The target is a DUF211 domain-containing protein from the TACK group.

Target sequence: MSSRGTVIKKVVLDVLKPLEPSIIEMASRLASISHVNNVIITSVEIDRSTESVKISIEGDDIDMDKIKTAIEELGAVIHSVDEVTSAKRKKTLT

Starting nanobody, numbered sequentially along its chain: EVQLVESGGGLVQAGGSLRLSCVASGISLGSSRMAWYRQPPGNERDWVATIKGDGTVYADSVKGRFTVSRDNAKNTLYLQMNSLEPEDTATYYCWDYSRDIWGQGTLVTVSS

All structures and binding outcomes here are computed predictions, not laboratory measurements.

What is the verdict on T50N/Y97F in the starting nanobody?

Result: Strongly detrimental, by prediction. In the starting design, which serves as the template, the binder's T50 in CDR2 rests against the target's own T50. The binder's Y97 in CDR3 lies against target E45 and D47 and hydrogen-bonds to E45. Asparagine is more polar than threonine, and phenylalanine lacks tyrosine's hydroxyl. Either change could matter, but the mutant has no reliable pose to show what happens.

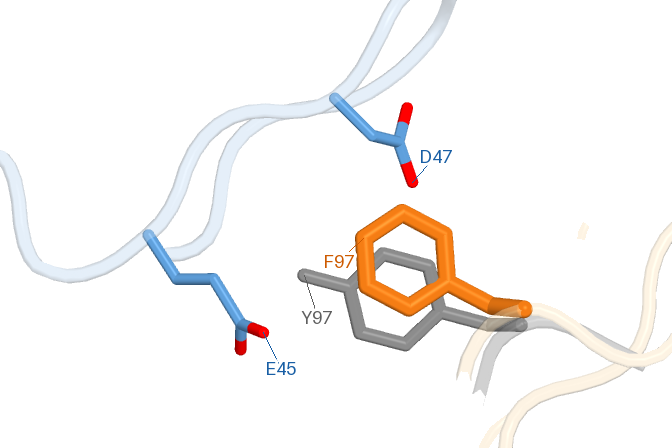
Y97F overlaid on the template's pose, with the old side chain gray, the new one orange, and target E45 and D47 blue. Only one of the repeated predictions is pictured each time, with dashes for its possible hydrogen bonds; the description keeps to bonds found in a majority of the models.

Would W95Y hurt how this binder sticks to the target?

Result: Yes, it is predicted to hurt badly. The binder's W95, in CDR3, only grazes target D47 in the template, yet with tyrosine there the complex cannot be modelled with confidence. So light a contact does not explain the loss. The larger indole ring may help support the binder's own loop.

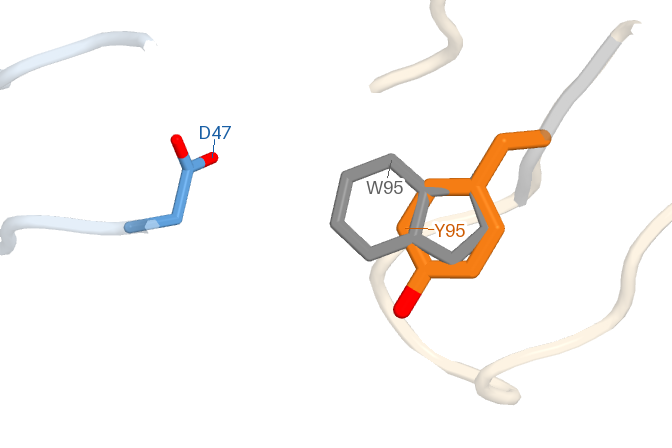
W95Y overlaid on the template's pose, beside target D47.

Would you keep the D54G mutant or drop it?

Result: Drop it; predicted binding suffers. The binder's D54, in CDR2, has no consistent contact with the target, and the mutant's placement is uncertain, so the contacts offer no explanation. One possibility is that three consecutive glycines, at binder positions 53 to 55, leave the loop too flexible.

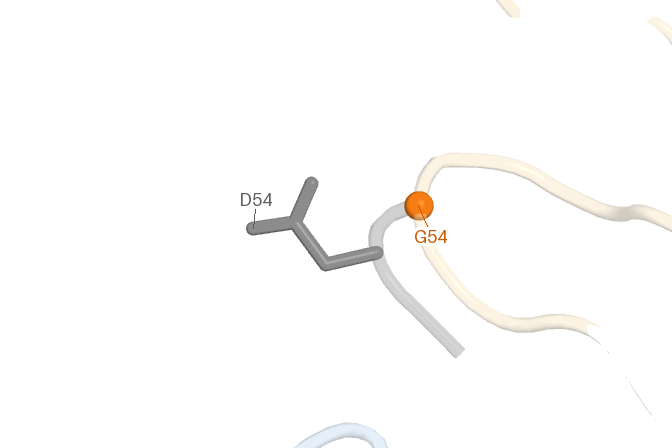
D54G, with no target residue close enough to be drawn.

For binding to the target, is G53D an upgrade or a downgrade?

Result: A large predicted downgrade. The binder's G53, in CDR2, brushes target H79, and the aspartate mutant finds no dependable binding position. Glycine fits tight spaces and unusual backbone angles, so a charged side chain here may crowd the target or strain the turn.

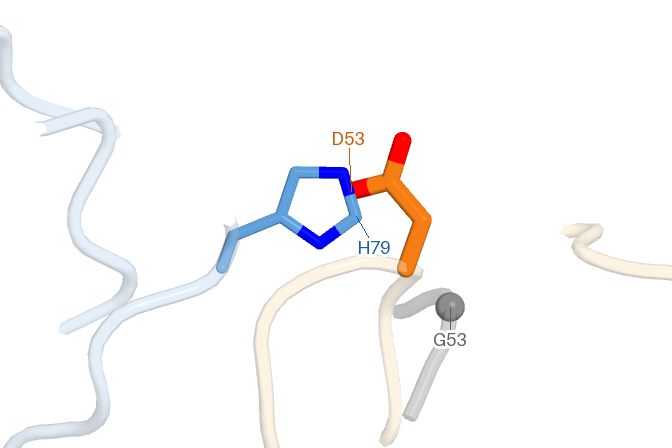
G53D overlaid on the template's pose, beside target H79.

Would D54G/G55A make the binder better?

Result: Probably, yes; predicted binding improves, and this mutant becomes the template. In the binder's CDR2, G55 only skims target L16 and V77, whereas A55 sits against L16, V77 and H79. The new G54 lightly touches target H79. Nearby, binder V57 gains contact with target V77, while binder K52 loses its hydrogen bond to target S52.

Since D54G alone is unfavorable, adding G55A is what turns the outcome around. Its methyl group plausibly fills a small, largely nonpolar space, and it may also steady the glycine-rich loop. Whether G55A would help without D54G is untested.

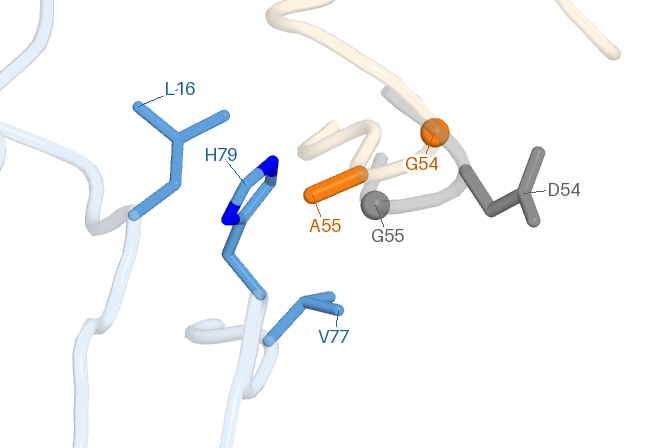
D54G/G55A with target L16, V77 and H79.

What happens to binding when R99Y is added to this template?

Result: It likely goes up, according to the prediction, and the template now carries D54G/G55A/R99Y. Neither arginine nor tyrosine at binder position 99, in CDR3, makes a lasting contact with the target, so direct contacts do not account for the gain. An indirect effect on the shape of the loop is possible.

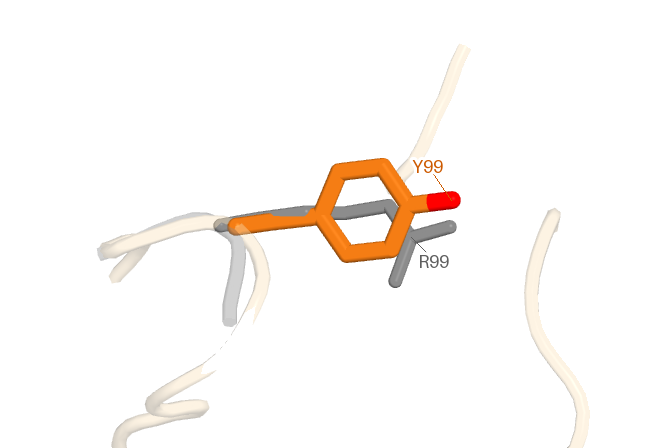
R99Y, with no target residue near enough to be shown.

What is the verdict on R33L/A55L?

Result: Predicted to be highly detrimental. In the template, the binder's R33 in CDR1 forms salt bridges with target E45 and D47 and hydrogen bonds with target T50 and S52. A leucine side chain can do neither. Leucine may also be too large for the spot where binder A55 meets target L16, V77 and H79. The mutant yields no trustworthy pose, and the two effects cannot be separated.

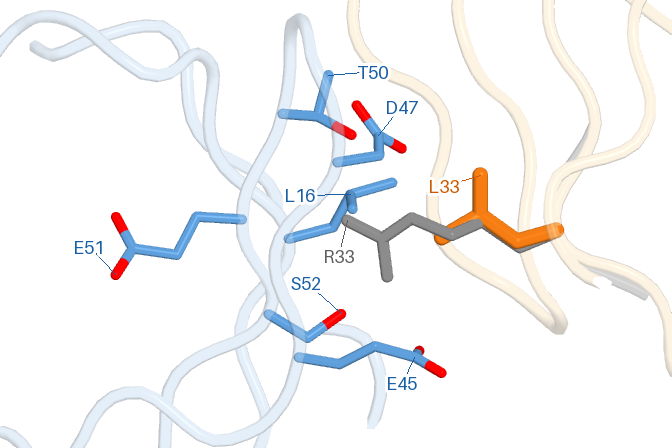
R33L overlaid on the template's pose, near target E45, D47, T50 and S52.

Would R33T/Y97R weaken the binder's hold on the target?

Result: Yes, it is predicted to weaken it greatly. The salt bridges and hydrogen bonds of binder R33 give way to a glancing contact between T33 and target D47. Binder R97 lies against target E45 and forms a salt bridge with it, but lacks the tyrosine's contact with D47. Elsewhere, binder K52 regains its hydrogen bond to target S52, binder W102 meets target R48, and binder V57 leaves target P18. A positive charge supplied from CDR3 apparently cannot replace what the original arginine and tyrosine provide together.

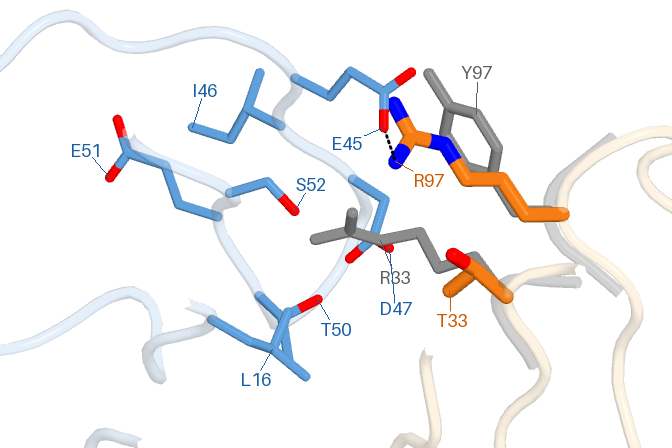
R33T/Y97R with target residues including E45, D47, T50 and S52.

Would you keep Y97D or drop it?

Result: Drop it; computed binding suffers severely. Where the binder's Y97 lays a neutral ring against target E45 and D47, D97 puts a negative charge close to both. Repulsion, along with the lost packing, is the likely cause. New contacts appear from binder R33 to target D47, binder K52 to target S52 and binder W102 to target R48, but they do not make up the difference.

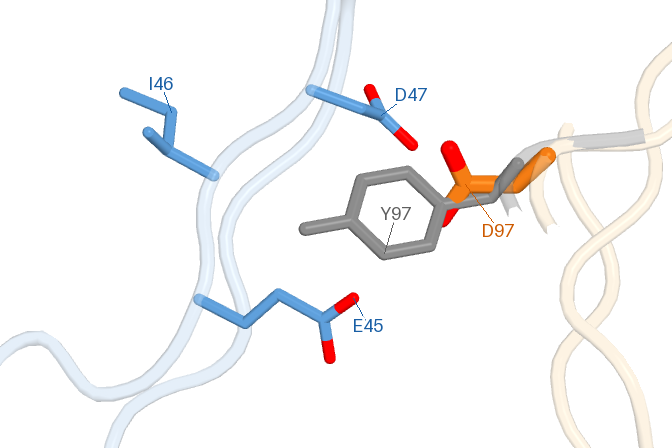
Y97D with target E45, I46 and D47.

Is V57P an upgrade or a downgrade for binding?

Result: A steep downgrade is expected. The binder's V57, in CDR2, nestles against target L16, K17, P18, A76 and V77, a mostly nonpolar surface that suits a compact hydrophobic side chain. The proline mutant cannot be placed reliably. Proline is also nonpolar, but it restricts the backbone and removes an amide hydrogen, so it may distort this stretch of the binder.

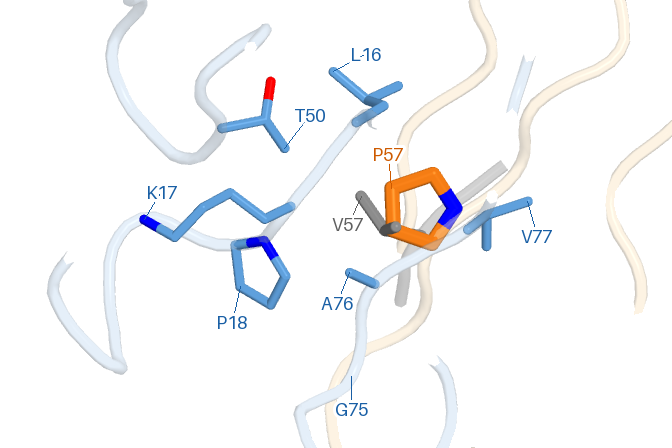
V57P with target residues including L16, K17, P18, A76 and V77.

Would R33T/V57Q make the binder better?

Result: Probably not; it looks far worse in the prediction, and no convincing complex emerges. Threonine at binder position 33 removes the charge that pairs with target E45 and D47. Glutamine at binder position 57 brings a longer, polar side chain to the patch around target L16, P18 and V77. Both changes are plausible liabilities, though neither is tested alone.

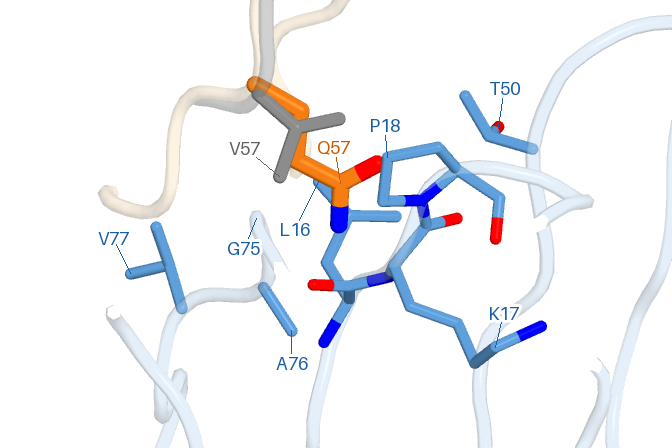
V57Q overlaid on the template's pose, near target L16, K17, P18, A76 and V77.

What happens to binding in the R33H mutant?

Result: It is predicted to fall sharply. Binder H33 makes a hydrogen bond to target D47, but the arginine's salt bridges and its hydrogen bonds to target T50 and S52 are gone. Binder K52 picks up the bond to target S52, while binder A55 loses touch with target V77. This single change isolates position 33, and suggests that histidine, shorter and mostly uncharged, lacks the reach and charge to engage both acids.

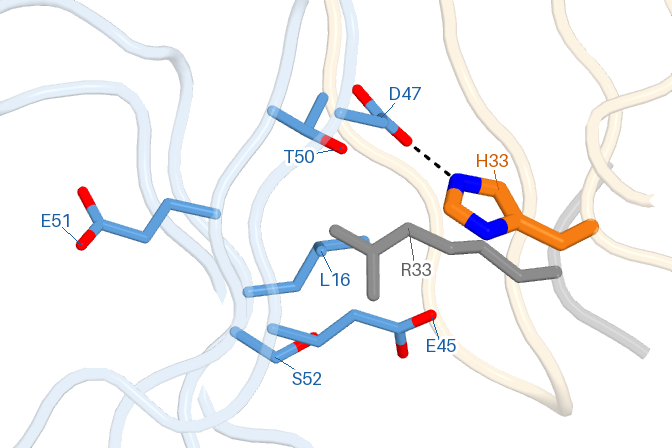
R33H with target residues including E45, D47, T50 and S52.

What is the verdict on Y97M/D100K?

Result: Very detrimental, as modelled. Binder M97 still lies against target E45 and D47, as the tyrosine does. However, the salt bridge from the binder's D100 in CDR3 to target R48 disappears, and K100 finds no stable partner. Binder K52 also loses a salt bridge with target E45. Reversing the charge beside a target arginine is a reasonable suspect, but a cost from the methionine cannot be excluded.

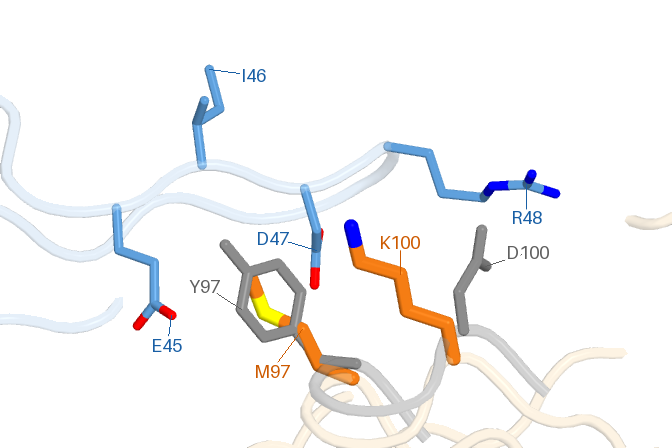
Y97M/D100K with target E45, I46, D47 and R48.

Would A55I/W95P hurt how the binder sticks?

Result: Yes, it is expected to hurt a great deal. In this template, binder A55 fits against target L16, V77 and H79, and binder W95 rests on target D47 and R48. Isoleucine may overfill the first site, while proline removes a broad ring from the second and constrains the backbone. The mutant's binding position is unresolved, and so is each change's share of the loss.

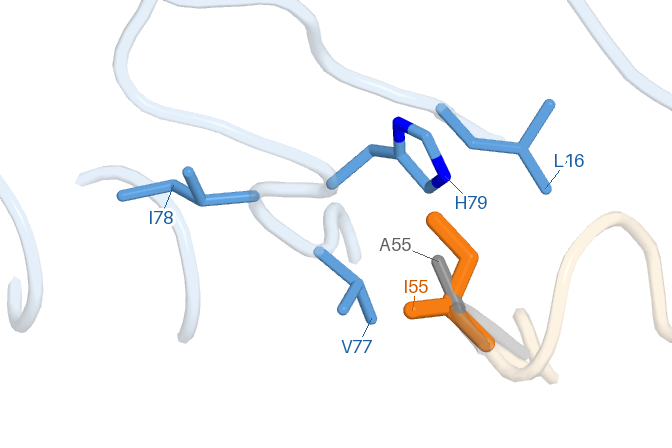
A55I with target L16, V77, I78 and H79.

Would you keep the G54A/V57W mutant or drop it?

Result: Drop it; modelled binding is much poorer, with no well-defined pose. Binder G54 just reaches target H79, and alanine could alter the turn there. Tryptophan is far bulkier than binder V57 and may not fit against target L16, P18 and V77, despite being hydrophobic. Either change, or both, could be responsible.

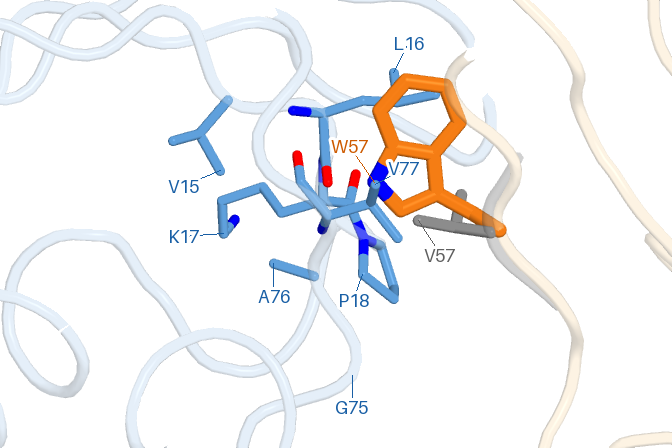
V57W overlaid on the template's pose, near target L16, K17, P18, A76 and V77.

For binding, is G53V/D100K an upgrade or a downgrade?

Result: A major downgrade, by prediction. Valine adds a branched side chain where binder G53 passes close to target H79, and lysine replaces the acid through which binder D100 pairs with target R48. The mutant cannot be positioned with confidence. The loss agrees with both G53D and Y97M/D100K, so it cannot be assigned to one change.

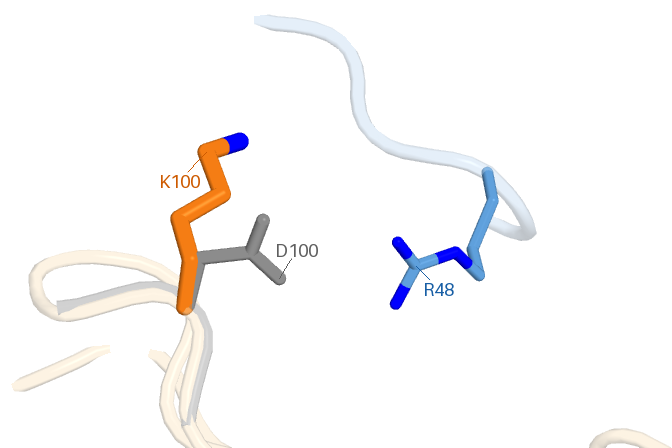
D100K overlaid on the template's pose, beside target R48.

Would Y97S make the binder better?

Result: Probably not; predicted binding looks worse. Binder S97 keeps a hydroxyl but makes no sustained contact with the target, whereas the tyrosine lies across target E45 and D47. Binder V57 also loses target P18, while binder K52 regains its hydrogen bond to target S52. The loss is milder than with Y97D, which suggests that removing the ring has one cost and adding a negative charge has another.

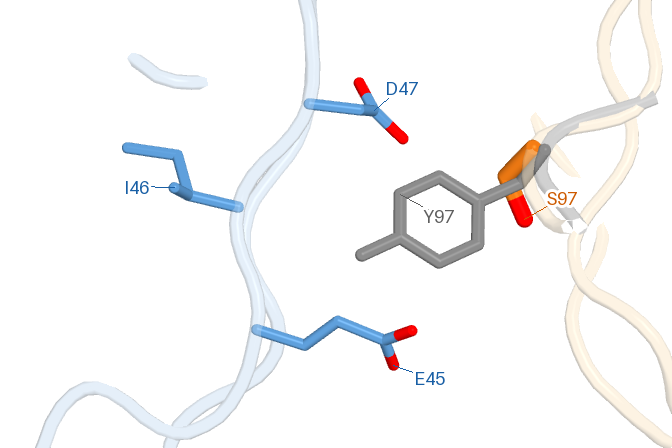
Y97S with target E45, I46 and D47.

The best design overall is D54G/G55A/R99Y. It is predicted to bind far better than the starting nanobody, with moderate confidence in its modelled interface.

Final sequence: EVQLVESGGGLVQAGGSLRLSCVASGISLGSSRMAWYRQPPGNERDWVATIKGGATVYADSVKGRFTVSRDNAKNTLYLQMNSLEPEDTATYYCWDYSYDIWGQGTLVTVSS

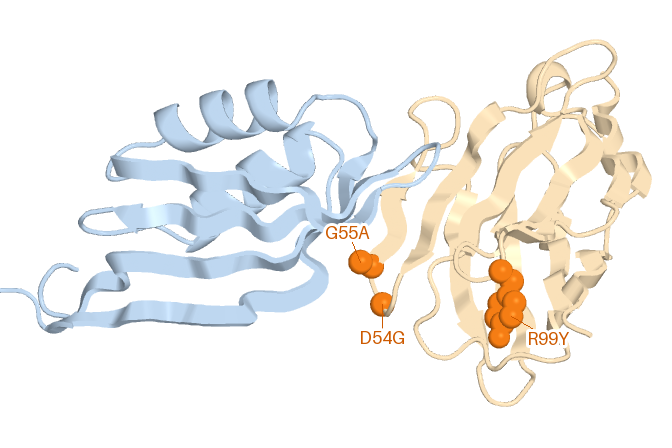
The whole final complex, with the target pale blue, the binder pale orange, and the D54G/G55A/R99Y changes as orange spheres.

The predictions favor a binder that matches the charged stretch formed by target E45, D47 and R48. Binder R33 supplies a long, positive side chain that pairs with both acids, and binder K52 adds a salt bridge to target E45. An acid at binder position 100 complements target R48, although it is changed only alongside other residues. Large aromatic side chains, binder W95 and Y97, cover this same stretch. Tyrosine is also preferred to arginine at binder position 99, for reasons the contacts do not reveal.

On the more nonpolar surface around target L16, P18 and V77, the predictions favor compact hydrophobic residues: alanine at binder position 55, following glycines at 53 and 54, and valine at 57. The binder's T50 and framework residues Y37 and W47 complete the interface along target R48, S49 and T50, with binder W47 also reaching target P18, but their individual importance is untested.

The changes to avoid in the binder, by these predictions, are shortening or neutralizing R33, putting an acidic or very small residue at 97, and replacing G53, V57 or W95. Bulky side chains at 55 and a positive charge at 100 also look unfavorable, though that evidence comes only from paired changes.